Tuning an antibody against SsrA-binding protein

The starting design is an antibody Fv, a pair of heavy and light variable domains, set against bacterial SsrA-binding protein. All structures and effects described here come from computation, and none has been measured.

Target: MNVYAENKKALHEFEVQETLEAGIELLGIEVKSVRSHKISLVGSYIFPRHGEVWLVGATIAPYQPNNTPKDYEQTRERKILLRKQEIQYLIGKFSTKGLTLLPLRVYNKNNRIKLLIAVARKFKKHDKRERMKERETHRTVERTLKEI

Starting design: VH: EVQLQQSGPELVQPGASVKISCKTSGYNFRYLVMHWVKQSHGKSLEWIGGIMVLDGEISYKQSFKDKATLTVDKSSSTAYMELNSLTSEDSAVYYCATLMYAYWGQGTLVTVSA VL: DILLTQSPAILSVSPGERVSFSCRASQSVDHVLHWFQQRINGSPRLLIEYTSKLESGIPSRFSGSGSGTDFTLTINSVESEDIADYYCQQTYSDPPTFGSGTKLEIK

This is the structural model for those sequences.
Amino acid sequence: MNVYAENKKALHEFEVQETLEAGIELLGIEVKSVRSHKISLVGSYIFPRHGEVWLVGATIAPYQPNNTPKDYEQTRERKILLRKQEIQYLIGKFSTKGLTLLPLRVYNKNNRIKLLIAVARKFKKHDKRERMKERETHRTVERTLKEI
Amino acid sequence: EVQLQQSGPELVQPGASVKISCKTSGYNFRYLVMHWVKQSHGKSLEWIGGIMVLDGEISYKQSFKDKATLTVDKSSSTAYMELNSLTSEDSAVYYCATLMYAYWGQGTLVTVSA
Amino acid sequence: DILLTQSPAILSVSPGERVSFSCRASQSVDHVLHWFQQRINGSPRLLIEYTSKLESGIPSRFSGSGSGTDFTLTINSVESEDIADYYCQQTYSDPPTFGSGTKLEIK
């Protein structure tokens, strides 16, 4: 199973309540970039606009910079491909106070590029401290690893 | 911080089966992709397969499709690999690894006695 | 399957010296090549992902370079704790594969 990107730090800060599997509307030149792991989910989120939902802030670097149109935007917004009922569900969740829509993973499934979307709530200060304590008690290697 | 704790060493007879566990802490197990890797004595690492915990989707290296079975138990945050019909060629250390190989278990030694 | 060939099989150097590990792929893996350290009786430890991206908590004396089929891991100034086996791995194409390994010895 080929995983092209994971939003590892998102699950450190957010409690996931549920997920949906979706497609991403990619340019032809972006497909090869994604399959070459040239995609980053750092700082990205899911945003509803005009009855659709969009992957915002994800970066897809050109596979061949010299063969890429000069007006190509690496951080362009990309439409998320879902059934209409799923789109309406996410729009409702986006409007709910305290919930955030996040991309978790981009991966290959049956030769198609898929996106795992989370409906999530930011951990409260207390919960975050308890999770940090658990990691410290499991700390194996010296604190120099700086994992977070 | 993610930690993977594997079950202890196994000494088994040829033809037997063994089931290795890999218990996860410090991360939400449901959203992991767990990989399994074989390391024979004096040899490099060989990928066996991986399982996407959320939906149970599994991928195997072709040579392990009839040897290994990957499963998960979400309630105990534990991944499993069962090896069947063991031979001396299956004697190795077996690892679980996750988060794009950033975290590894301590390894499980399987010894198939002659 | 993509074959990763590491050379030499053994590197023997003095403390403080600069050492480089070679990994060659049988076909292009773009930049999707990772480096691991494995100390005796230890688990693999991710050092560098995607050719040159230093993993959190790994000392800055480690660095990586290369692209396509030829890759290098470098330790700028070797320390005694660096005694280990070193492996490259590609995850560009399924199945993921590992190199044959290079053992680092300190004189």

Antibody residues carry H: for heavy or L: for light, numbered sequentially along each chain rather than by an antibody scheme. Residues without a prefix are the target's.

In CDR-H1, H:Y27 lies against L11 and hydrogen-bonds to the K8 backbone, while H:Y31 covers L11, V16 and T19 and bonds to R105 through its backbone. In CDR-H2, H:M52 rests on M1 and Y107, and H:D55 and H:E57 form salt bridges with K109. CDR-H3 meets E6 and K8. The light chain gathers around S36, H37 and K38 and also reaches M1 and N2. Each round makes one or more swaps in the running best, initially this design.

Round 1 tries H:Y31K + L:D30L, and the design is predicted to bind far worse. No reliable pose emerges. The tyrosine covered a largely nonpolar patch, and L:D30 paired with K38. Lysine would bring positive charge near R105, and leucine cannot form a salt bridge, so either swap could be responsible.

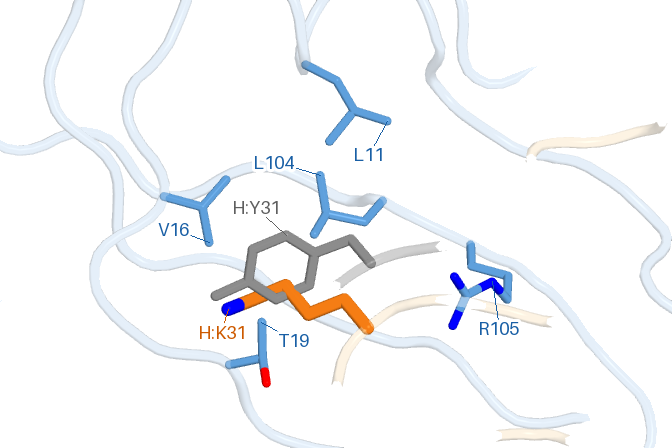
H:Y31K beside L11, V16, T19, L104 and R105, with the old side chain gray, the new one orange and target residues blue. In every panel, a dashed line is a polar contact in that particular model; the text counts only contacts that most of the models share.

Round 2 makes H:L32N, and the modelled interaction gets much weaker. The leucine only grazed R105, so its contacts hardly explain why the complex can no longer be placed with confidence. Its nonpolar bulk may help support the loop.

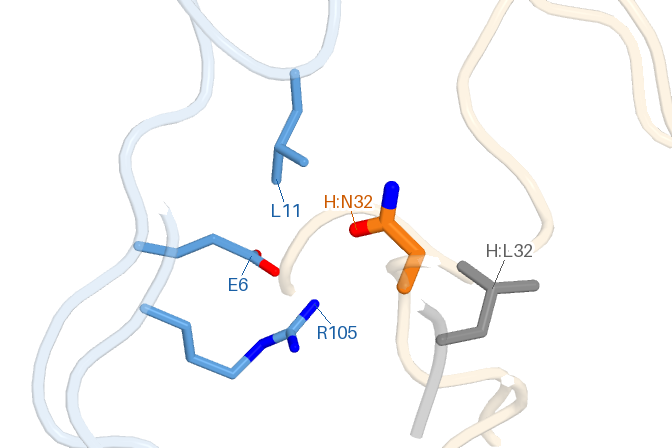
H:L32N with E6, L11 and R105.

With L:V32H in round 3, predicted binding is far worse. The valine sat against H37, and the variant has no dependable pose. A larger, more polar ring may not fit where a compact nonpolar group did.

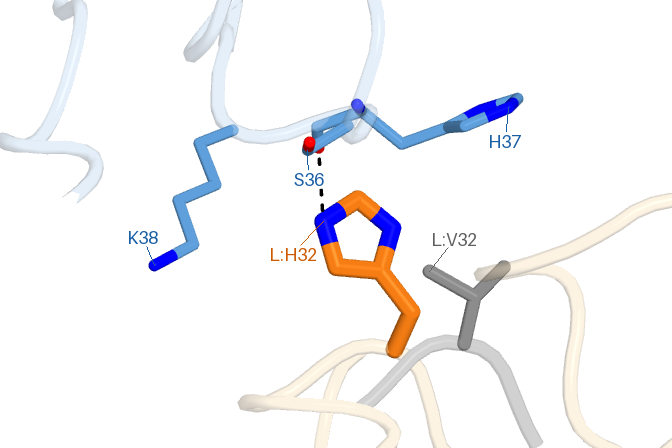
L:V32H with S36, H37 and K38.

Round 4, H:L99I, leaves the modelled interaction about the same. Leucine made a backbone hydrogen bond to K8, whereas isoleucine leans against that residue. The pose shifts, giving L:E49 a salt bridge to K8 but costing contacts that include H:Y27's hydrogen bond and H:Y31's hold on L11. Gains and losses seem to cancel, and the swap is not kept.

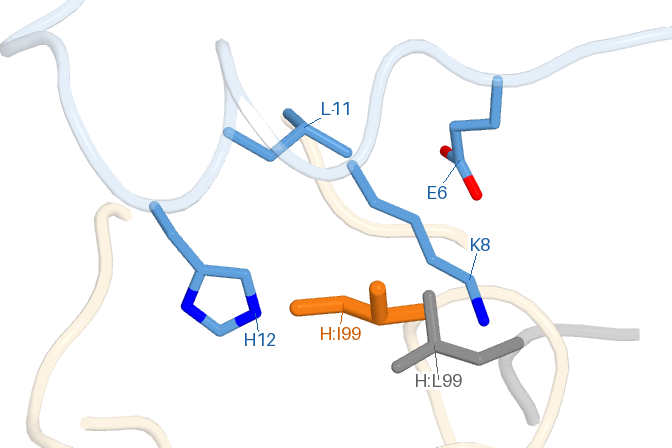
H:L99I with E6, K8, L11 and H12.

In round 5, H:Y27L makes no real difference to predicted binding. Leucine keeps neither the tyrosine's hydrogen bond to K8 nor its contact with L11. As the pose moves, L:Y50 loses its bond to H37, but the L:E49 bridge to K8 appears again and may compensate. The starting design remains the running best.

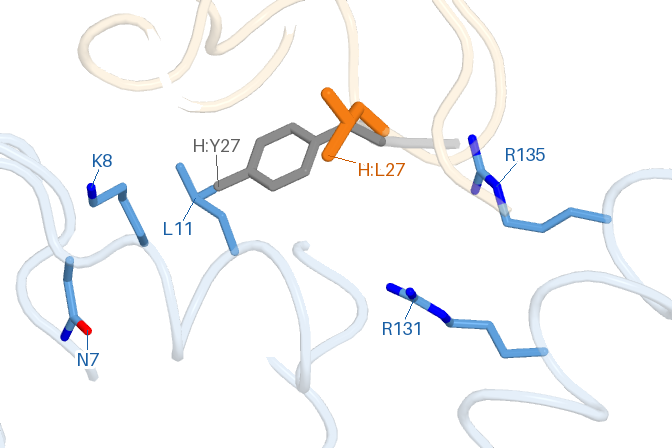
H:Y27L with N7, K8, L11, R131 and R135.

Round 6 tests H:M100F, which is predicted to bind much worse. Methionine lay against E6, and with phenylalanine the placement becomes uncertain. A rigid ring may be too bulky for a space that a flexible chain could follow.

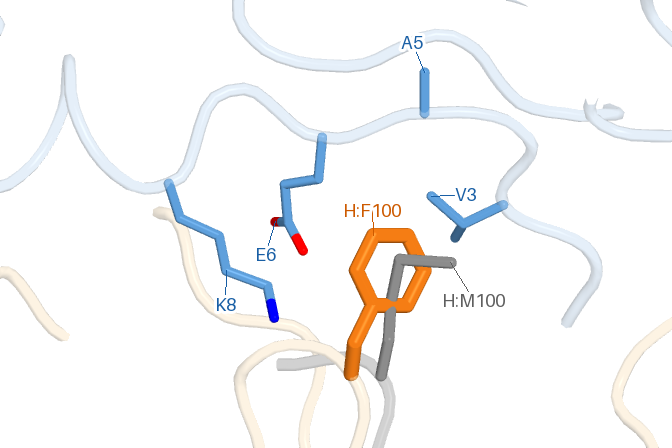
H:M100F with V3, A5, E6 and K8.

Round 7 combines H:Y31F + L:D30S, and the modelled interaction gets weaker, with no trustworthy pose. Phenylalanine keeps the ring that covered L11, V16 and T19 but lacks the hydroxyl, while serine gives up the charge that paired with K38. As in round 1, the two positions change together, so their effects cannot be separated.

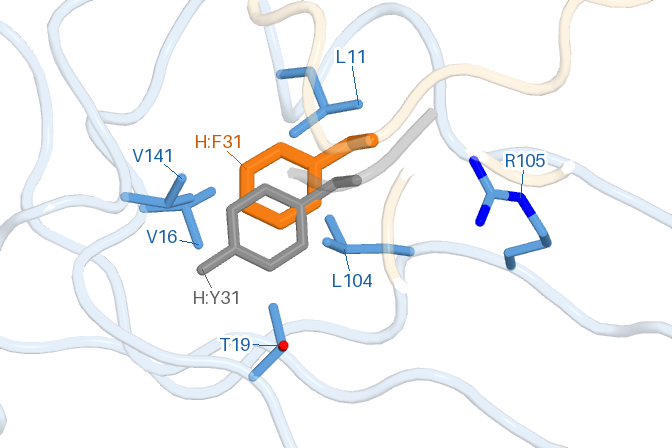
H:Y31F with L11, V16, T19, L104, R105 and V141.

For round 8, H:L99F + L:Y92Q, the prediction is worse binding. H:L99 bonded to K8 and L:Y92 to N2, both through their backbones, and the tyrosine also rested on S36. The new pose is too uncertain to read. Crowding near K8 or the loss of a ring at S36 could each contribute.

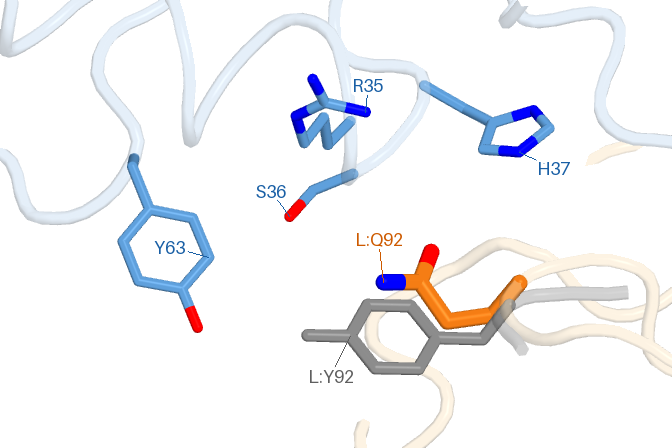
L:Y92Q with R35, S36, H37 and Y63.

Round 9 makes H:S59Y, and the design is predicted to bind far better. Both serine and tyrosine touch M1, but an aromatic ring offers methionine a much broader surface. The pose also shifts: H:Y27 leaves K8 and L11 for F123, H:Y31 lets go of L11, and H:N28 gains hydrogen bonds to the backbone of L11 and F14. The benefit probably reflects both local packing and this reseating. This becomes the running best.

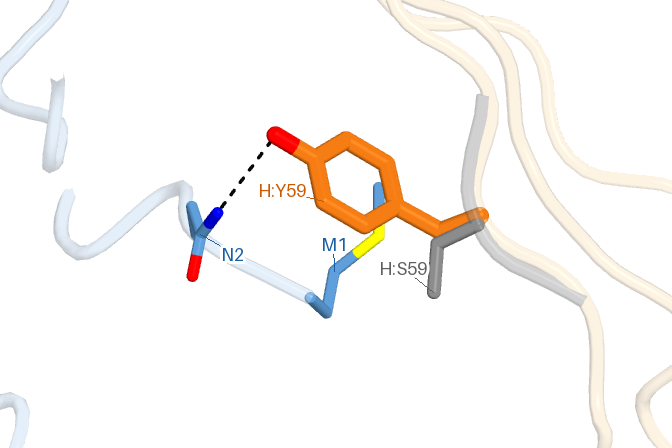
H:S59Y with M1 and N2, the old binder laid onto the new pose.

In round 10, H:M100E makes the modelled interaction much weaker, and no convincing pose is found. Glutamate replaces a neutral neighbour of E6 with a like charge. Repulsion is a plausible cost in this setting, though there is no reliable structure to confirm it.

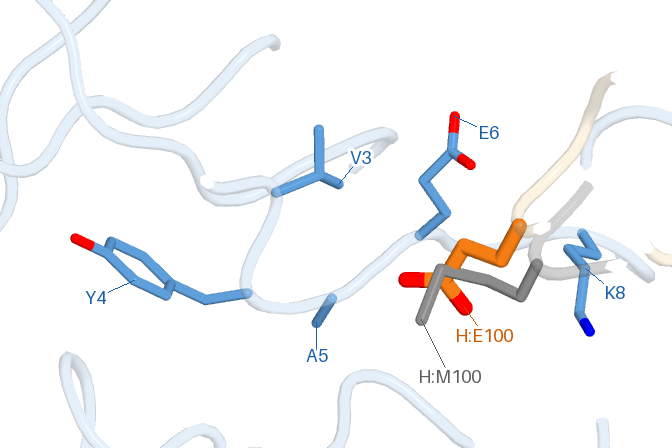
H:M100E with V3, Y4, A5, E6 and K8.

Round 11 brings H:Y31M + H:L32S + H:L54A, and predicted binding is far worse. Methionine keeps the contacts with V16, T19 and R105 and adds L104. Serine still brushes R105 but not L11, and alanine loses leucine's contact with L116. In the shifted pose, H:Y27 leaves F123 and H:N28 loses side-chain bonds to the L11 and V16 backbone, gaining only a backbone bond to L11. Shrinking these side chains together may unsettle the loops, but no one swap can be blamed.

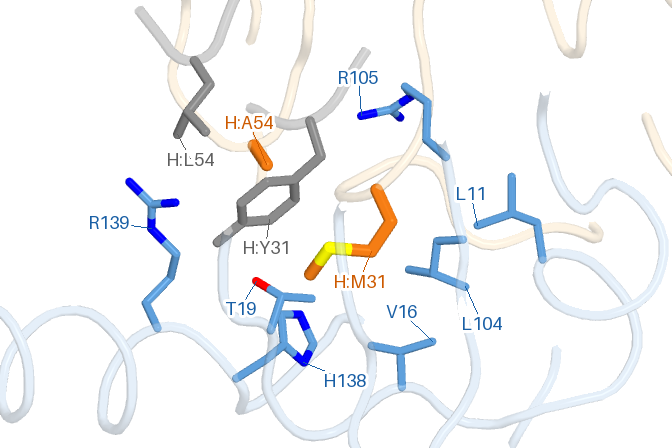
H:Y31M and H:L54A with L11, V16, T19, L104, R105, H138 and R139.

Round 12, H:R30K + H:V53I, is predicted to bind better. Neither position touches the target steadily before or after, so the effect is presumably indirect. The pose adjusts and L:Y92 gains a backbone hydrogen bond to H37. Both swaps join the running best.

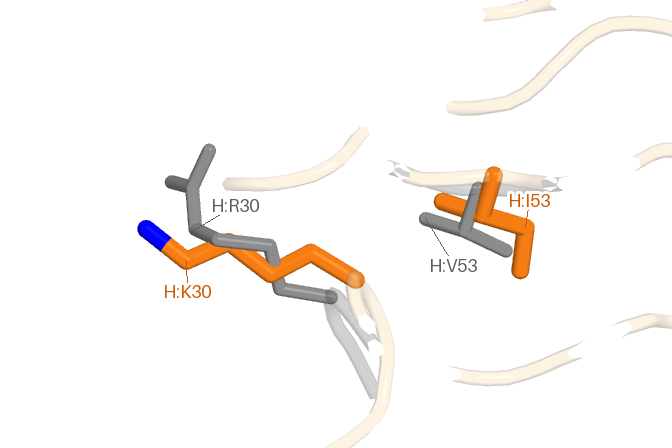
H:R30K and H:V53I, the old binder laid onto the new pose, with no target residue close enough to draw.

With H:L54V in round 13, the modelled interaction gets stronger. Leucine pressed on L116, whereas valine only skims it and T19. The pose shifts, H:E57 gains a salt bridge to K109 and H:M100 a backbone bond to E6, while H:E1 leaves H12. A shorter branched side chain may let neighbouring residues settle more favorably. The swap is carried forward.

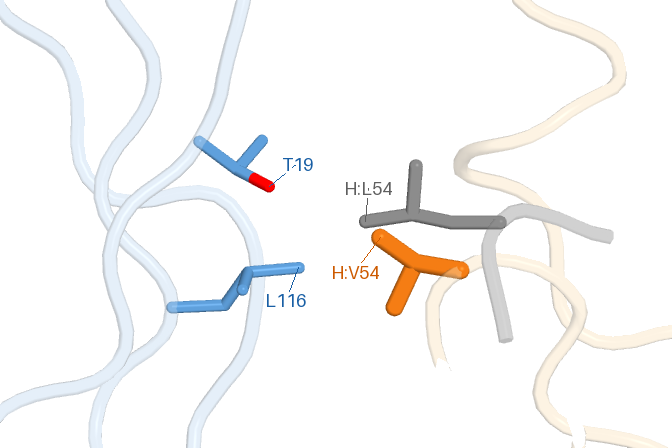
H:L54V with T19 and L116.

Round 14 tries H:N28G + H:Y103W, and the design is predicted to bind worse. Asparagine hydrogen-bonded to the backbone of L11, F14 and V16, and glycine makes no lasting contact. Tryptophan loses the tyrosine's faint touch on H12. H:E1 gains a backbone bond to R135, but H:Y31's bond to Q17, the H:E57 bridge and H:L99's contact with L11 all go. Losing the asparagine is the likelier cause, although it is not tested alone.

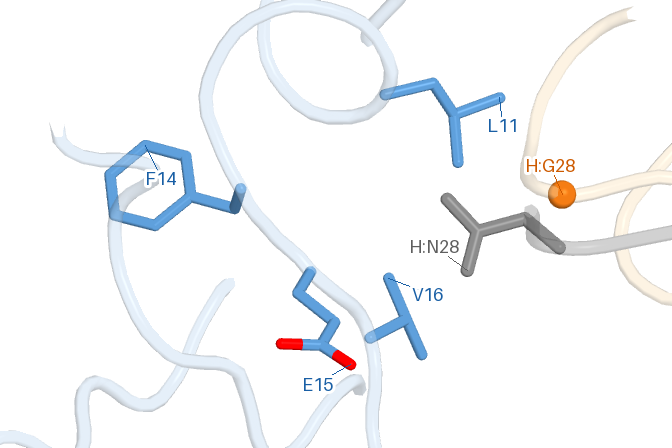
H:N28G with L11, F14, E15 and V16.

Round 15 combines H:M52F + H:M100E + L:P95T, and the modelled interaction gets stronger. Methionine at H:52 had been touching just Y107, while phenylalanine reaches M1, V3, R105 and Y107. H:H35 and H:W47 also close in on M1, L:D94's contacts with it change, and L:T91 gains a backbone bond to H37. L:95 makes no steady contact as either residue. H:E100 still lies against E6, but loses the backbone bond and brings a like charge. Given round 10, the glutamate may simply be tolerated in these new surroundings while the ring supplies the gain, though no variant separates the swaps. All three are kept.

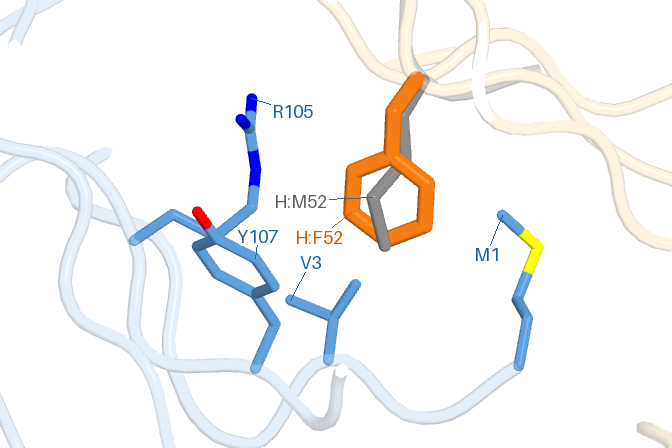
H:M52F with M1, V3, R105 and Y107.

The best design overall carries H:R30K + H:M52F + H:V53I + H:L54V + H:S59Y + H:M100E + L:P95T. Its interface is modelled with confidence, and it is predicted to bind far better than the start.

Final design: VH: EVQLQQSGPELVQPGASVKISCKTSGYNFKYLVMHWVKQSHGKSLEWIGGIFIVDGEIYYKQSFKDKATLTVDKSSSTAYMELNSLTSEDSAVYYCATLEYAYWGQGTLVTVSA VL: DILLTQSPAILSVSPGERVSFSCRASQSVDHVLHWFQQRINGSPRLLIEYTSKLESGIPSRFSGSGSGTDFTLTINSVESEDIADYYCQQTYSDTPTFGSGTKLEIK

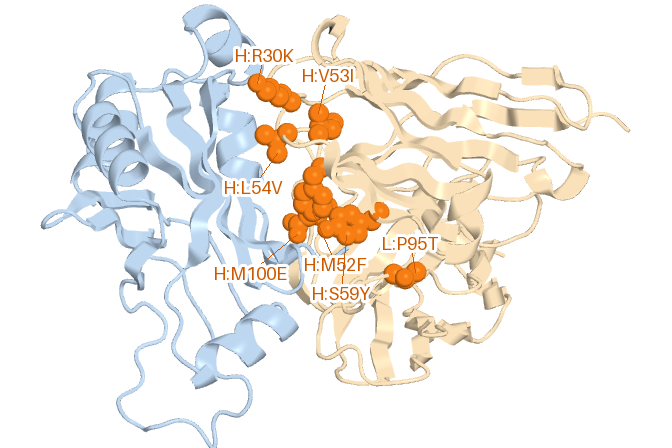
The whole final complex, with the target pale blue, the binder pale orange and side chains that differ from the start as orange spheres.

For this target, the predictions favor aromatic side chains around M1. Tyrosine at H:59 has the clearest support, joined by phenylalanine at H:52, which also spans V3, R105 and Y107. Along L11 to T19, they favor keeping asparagine at H:28 to bond with the target's backbone and tyrosine at H:31 to cover V16 and T19, though both were only replaced in combinations. Compact nonpolar residues suit H:54 near L116 and L:32 against H37. Acidic side chains meet the lysines: L:D30 at K38, H:D55 at K109, and L:E49 and L:E55 at K8.

The predictions argue against asparagine at H:32, histidine at L:32, phenylalanine at H:100, and shrinking H:31, H:32 and H:54 together. Glutamate at H:100, beside E6, calls for caution, since it fares badly alone and is retained only alongside other swaps.